Client: My target is bacterial ribosome-recycling factor, which helps release ribosomes after translation.

Target: MSIDSICKETKAKMEKVIAHLQDDLKGIRTGRASTGLVENIRVEYYGNPSPLKQLAVISTPDAQSILIKPYDTTIVSNIEKAIIQSDIGLNPSVEAKTLRIVIPPLNEERRKKLSVTVKDFGESTKVSLRNIRQDSNKQADKEKKENILTEDDVKRAKDEIQKIIKDFETKVNDLIKRKTEEILKV

Starting minibinder: SYREKVDALYNKYMELIKKNPSEKELKQMKISAVKEFHELVEENPDNADIALEAIIKLWEELSKEIKKRQ

What is the site like?

Consultant: The binder's second and third helices meet a patch of strands, loops and helix that includes target Tyr45, Tyr46, Val57 and Tyr71, along with charged Lys69 and Asp72. Every structure and binding effect here is computed, not measured.

Client: The first trial puts glutamate in place of binder Asp49, which forms a salt bridge from helix 3 to target Lys69. Which way does affinity move?

Consultant: Downward, by prediction, so the start remains the baseline. The variant cannot be placed reliably. Since the charge is preserved, the extra length may be at fault.

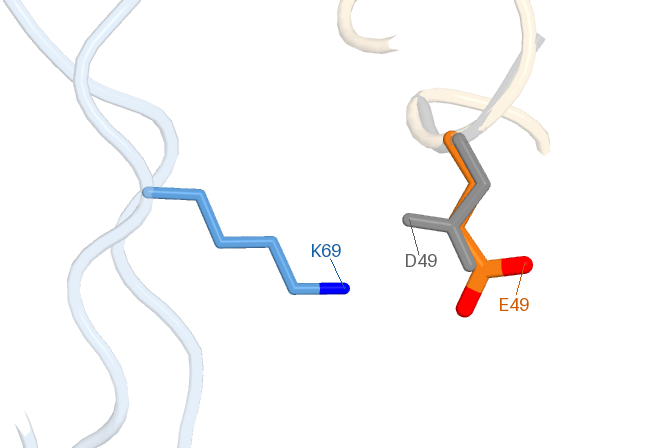
Glutamate in place of Asp49, overlaid on the earlier pose near target Lys69, with the old side chain gray, the new orange and target residues blue. These views use one predicted model apiece and draw its polar contacts as dashes; the text follows the consensus of the predictions, so the two can differ.

Client: Take alanine in place of both Lys30 in helix 2 and Ile55 in helix 3, which touch target Tyr46 and Tyr71 respectively. Does that bind more tightly?

Consultant: Yes, far more tightly in the prediction, and it becomes the baseline. Both alanines keep those contacts, and Ala30 adds target Tyr45. Binder Phe37 and Trp59 now meet target Tyr71, and Trp59 hydrogen-bonds to Tyr45, though binder His38 loses its bond to Tyr71 and Asp49 its salt bridge. Smaller side chains may let the helices settle closer, but neither change can be credited alone.

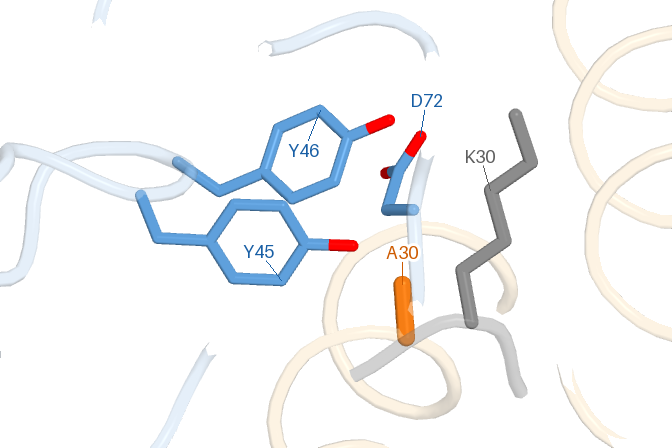
Alanine in place of Lys30, with target Tyr45, Tyr46 and Asp72.

Client: Binder Leu52, in helix 3, rests against target Lys69 and Tyr71. Which binds more tightly, the baseline or a variant with phenylalanine in its place?

Consultant: The baseline is predicted to. Phe52 gains target Val57 but leaves Tyr71, while binder Asp49 regains its salt bridge. The rigid ring probably fits less well than leucine.

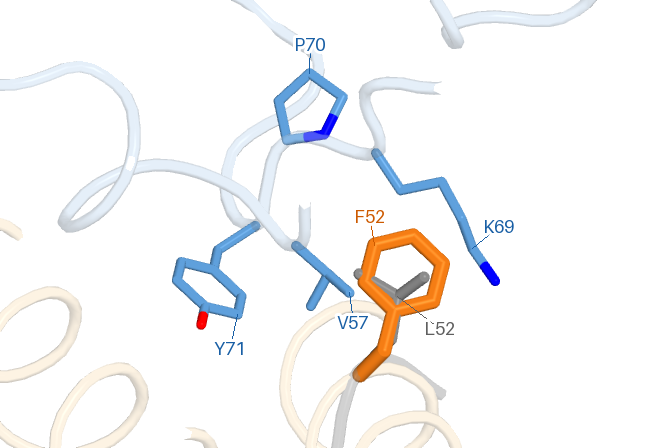
Phenylalanine in place of Leu52, with target Val57, Lys69, Pro70 and Tyr71.

Client: Binder Ile31, in helix 2, lies against target Tyr45 and Tyr46. Is methionine in its place harmful or helpful?

Consultant: Neither; it is modelled as roughly neutral, and isoleucine stays. Methionine reaches both tyrosines, so another hydrophobic shape seems to serve.

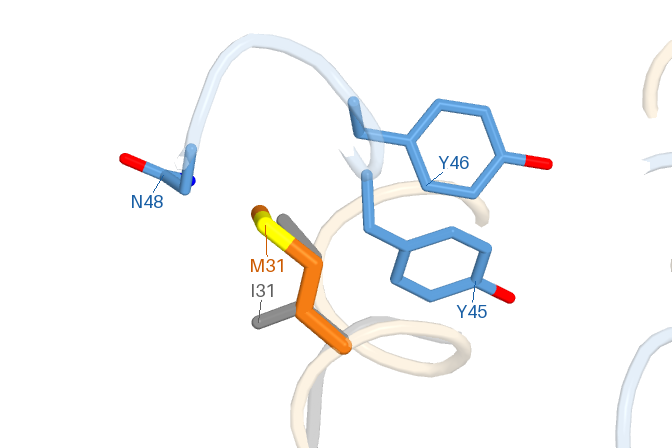
Methionine in place of Ile31, with target Tyr45, Tyr46 and Asn48.

Client: Would I regret ordering lysine in place of Leu52, the contact for target Lys69 and Tyr71?

Consultant: Probably; predicted binding gets far worse. Lys52 touches target Val57 and Tyr71 but not Lys69. Among other shifts, binder His38 loses its hydrogen bond to the target backbone, and Phe37 and Val41 lose packing. A positive charge in a hydrophobic spot near Lys69 likely disturbs the fit.

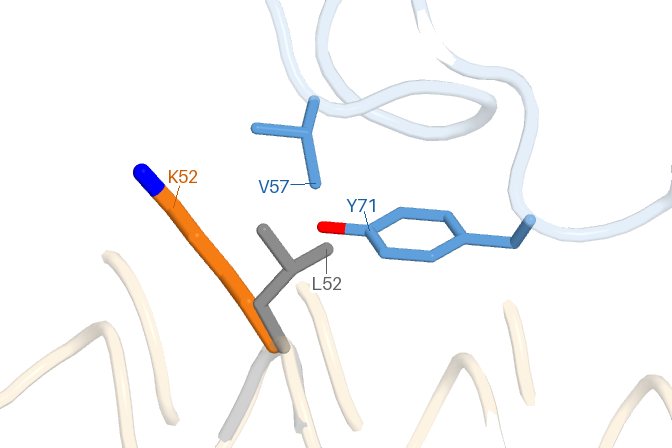
Lysine in place of Leu52, with the old binder overlaid on the new pose near target Val57 and Tyr71.

Client: Consider tyrosine in place of Lys27 and proline in place of Ile31. Both old residues touch target Tyr46, and Ile31 also Tyr45. Where does affinity go?

Consultant: Sharply downward, as computed. The contacts persist, so they don't explain it. Proline may strain helix 2, but its effect isn't isolated.

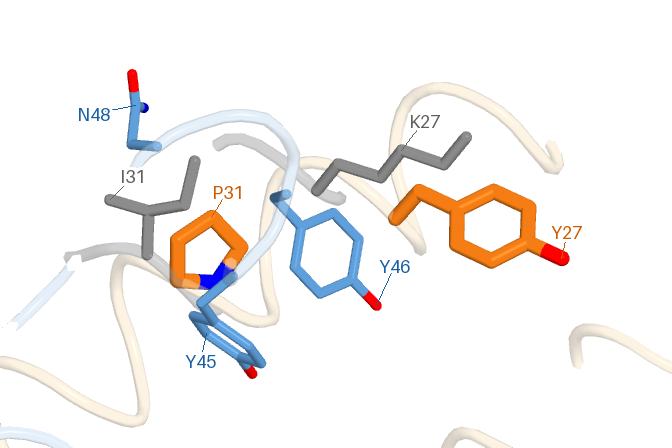
Proline in place of Ile31 and tyrosine in place of Lys27, with target Tyr45, Tyr46 and Asn48.

Client: What about isoleucine in place of Lys27, with aspartate in place of Ile66 in helix 3? Lys27 leans on target Tyr46, which Ile66 only grazes. Is binding tighter?

Consultant: No, it is predicted to be far weaker, with no dependable placement. Either change could be responsible.

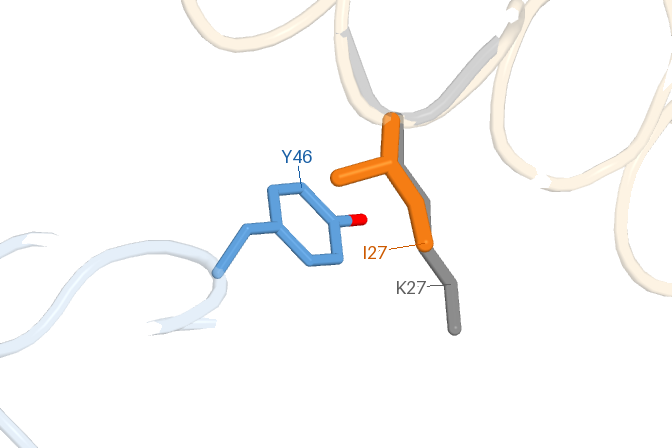
Isoleucine in place of Lys27, overlaid on the earlier pose near target Tyr46.

Client: Now just lysine in place of Ile66, at that glancing contact with target Tyr46. Which binds more tightly, variant or baseline?

Consultant: Neither; they look equivalent in the prediction, and the baseline stands. Lys66 finds no lasting contact, and binder Trp59 loses its bond to target Tyr45, suggesting neither interaction contributes much.

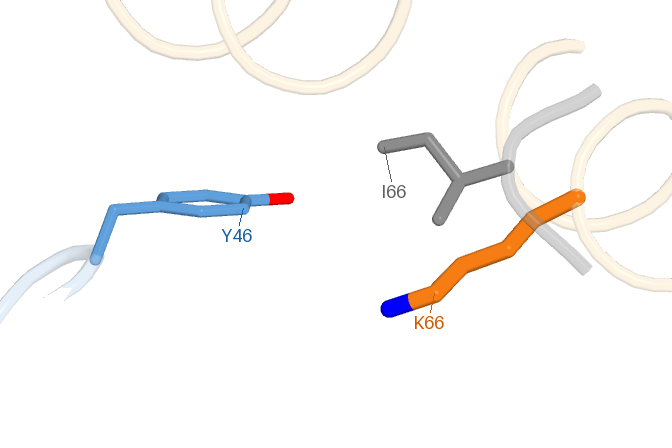
Lysine in place of Ile66, with target Tyr46.

Client: Binder His38, in helix 2, hydrogen-bonds to the backbone of target Lys53 and nestles against Lys53 and Gln54. Does glutamate in its place harm or help?

Consultant: It harms the modelled complex greatly, leaving no trustworthy pose. Histidine can donate a hydrogen bond to a backbone carbonyl and charged glutamate cannot, which may be why.

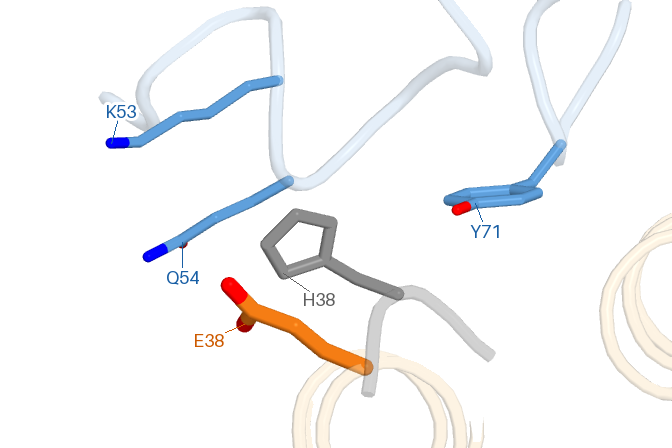
Glutamate in place of His38, with target Lys53, Gln54 and Tyr71.

Client: Would I regret valine in place of Ile31, against target Tyr45 and Tyr46?

Consultant: Not really; expected binding is about unchanged, though isoleucine stays. Valine keeps both contacts, so side-chain length appears to matter little here.

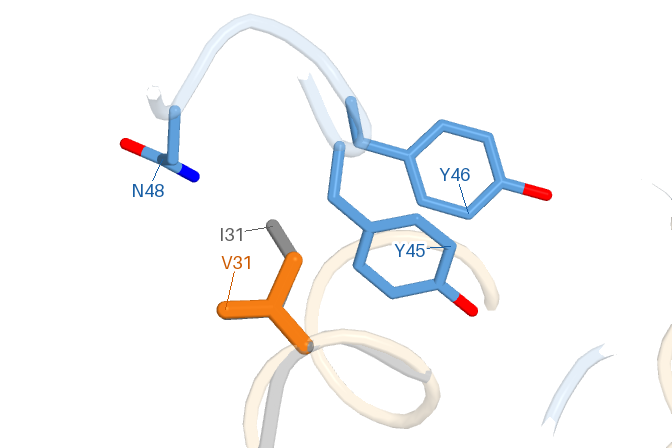
Valine in place of Ile31, with target Tyr45, Tyr46 and Asn48.

Client: This trial pairs phenylalanine in place of Leu52 with lysine in place of Ile56. Leu52 meets target Lys69 and Tyr71, and Ile56 just brushes Tyr71. Which way does affinity move?

Consultant: Downward, by prediction. Phe52 keeps both contacts this time, while Lys56 has no steady partner. Phenylalanine also fares worse alone, so it may account for the drop.

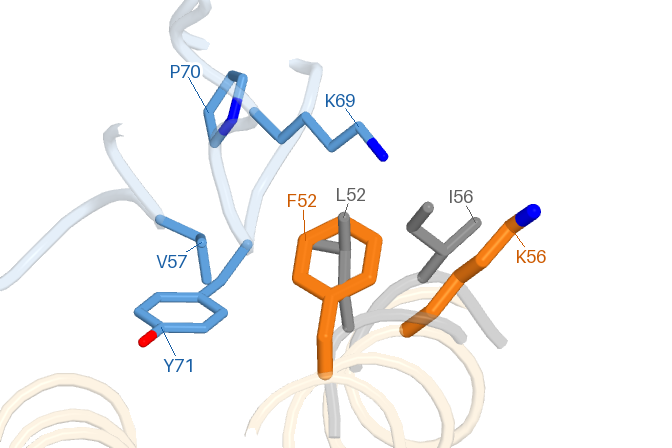
Phenylalanine in place of Leu52 and lysine in place of Ile56, with target Val57, Lys69 and Tyr71.

Client: Binder Trp59, in helix 3, hydrogen-bonds to target Tyr45 and Asp72 and lies against Tyr71 and Asp72. Does methionine in its place give tighter binding?

Consultant: Yes, predicted binding is tighter, and this becomes the baseline, alanines included. Met59 touches only Asp72, but binder His38 regains its hydrogen bond to target Tyr71, and binder Ile56 reaches target Thr73. A slimmer, flexible side chain may let its neighbours seat better.

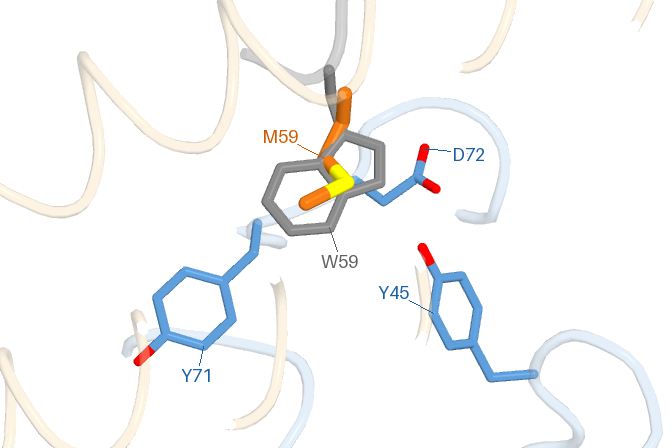
Methionine in place of Trp59, with target Tyr45, Tyr71 and Asp72.

Client: Compare that baseline with methionine in place of Leu52 plus glycine in place of Ala55. Leu52 now touches target Val57, Lys69 and Tyr71, and Ala55 touches Tyr71. Which binds more tightly?

Consultant: The baseline, as modelled. Met52 keeps leucine's partners, but Gly55 hardly reaches Tyr71, and binder Phe37 and Ile56 lose contacts while Ala30 and Met59 gain some. Glycine may leave a gap or loosen the helix, though the changes aren't separated.

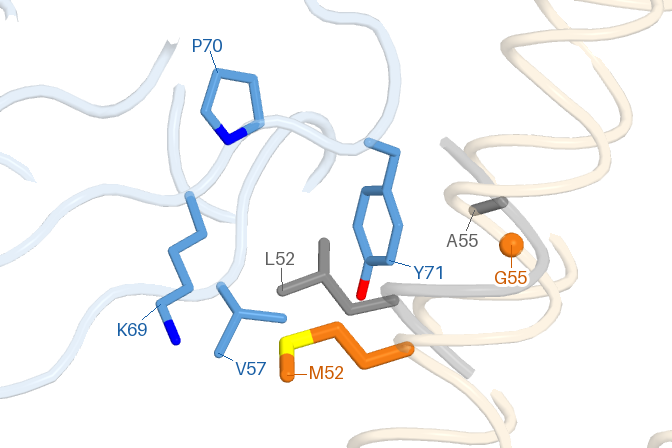
Methionine in place of Leu52 and glycine in place of Ala55, with target Val57, Lys69 and Tyr71.

Client: Take arginine in place of Phe37 and glutamate in place of His38. Both old residues contact target Tyr71, and His38 also Gln54 and the Lys53 backbone. Harmful or helpful?

Consultant: Very harmful, by prediction, and the binder's position becomes uncertain. Glutamate alone does similar damage on the earlier baseline, so arginine's share is unknown.

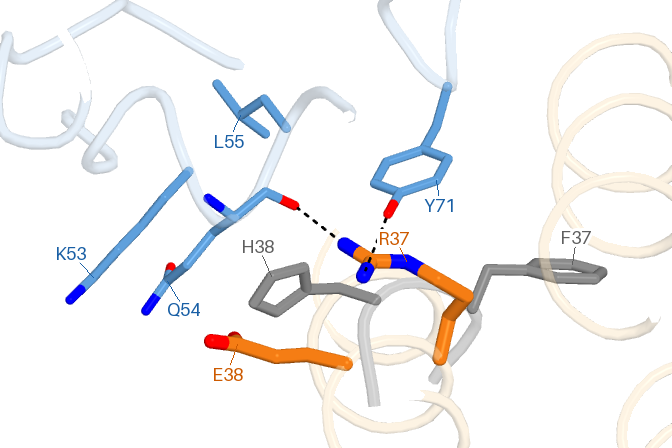
Glutamate in place of His38 and arginine in place of Phe37, with target Lys53, Gln54, Leu55 and Tyr71.

Client: Binder Val41, in helix 2, sits against target Val57 and Tyr71. Would I regret leucine in its place?

Consultant: Probably; computed binding gets worse. Leu41 keeps both partners and binder Met59 gains Tyr71, but binder Phe37 and Ile56 lose target Tyr71 and Thr73 respectively. The added bulk may nudge the helices out of position.

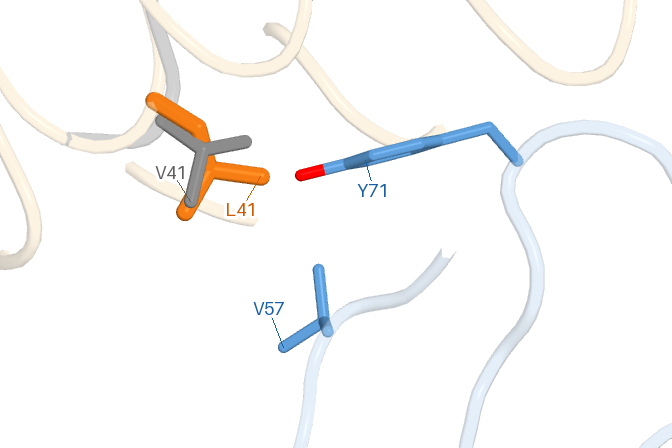
Leucine in place of Val41, with target Val57 and Tyr71.

Client: And leucine in place of both Val34 and Ala55? Val34, in helix 2, meets target Tyr45, Leu55 and Tyr71, while Ala55 meets Tyr71. Where does affinity go?

Consultant: Far downward, in the prediction. Both leucines touch Tyr71, but binder Leu34 loses target Leu55. Although binder Ala30 and Met59 gain contacts, Phe37 leaves Tyr71 and His38 loses its hydrogen bonds. Crowding around Tyr71 is plausible, from either change or both.

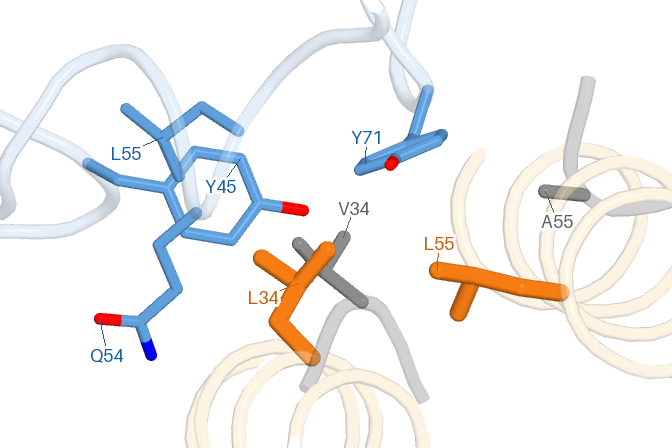
Leucine in place of Val34 and Ala55, with target Tyr45, Gln54, Leu55 and Tyr71.

Client: Which design comes out best?

Consultant: The one carrying Ala30, Ala55 and Met59. It has a confidently modelled interface and is predicted to bind far better than the start.

Final design: SYREKVDALYNKYMELIKKNPSEKELKQMAISAVKEFHELVEENPDNADIALEAAIKLMEELSKEIKKRQ

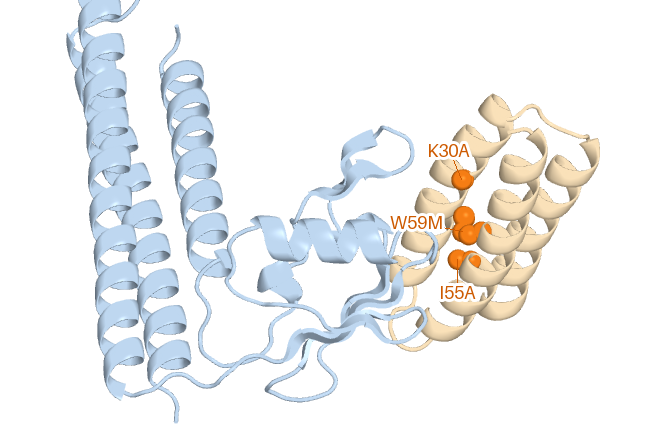
The final complex, with the target pale blue, the binder pale orange and side chains that differ from the start as orange spheres.

Client: What does this target want from a binder?

Consultant: The predictions favor a close, mostly hydrophobic fit around target Tyr71: valines at binder positions 34 and 41, phenylalanine at 37 and leucine at 52, with His38 hydrogen-bonding to Tyr71 and the target's Lys53 backbone. They prefer small alanines at 30 and 55, judged as a pair, methionine over tryptophan at 59, and, in the starting design, aspartate over glutamate at 49. Position 31 accepts isoleucine, valine or methionine against target Tyr45 and Tyr46, and 66 tolerates lysine.

They disfavor glutamate at 38, lysine or phenylalanine at 52, and leucine at 41. Paired changes also suggest, less firmly, avoiding proline or glycine in the contact helices and extra bulk at 34 and 55.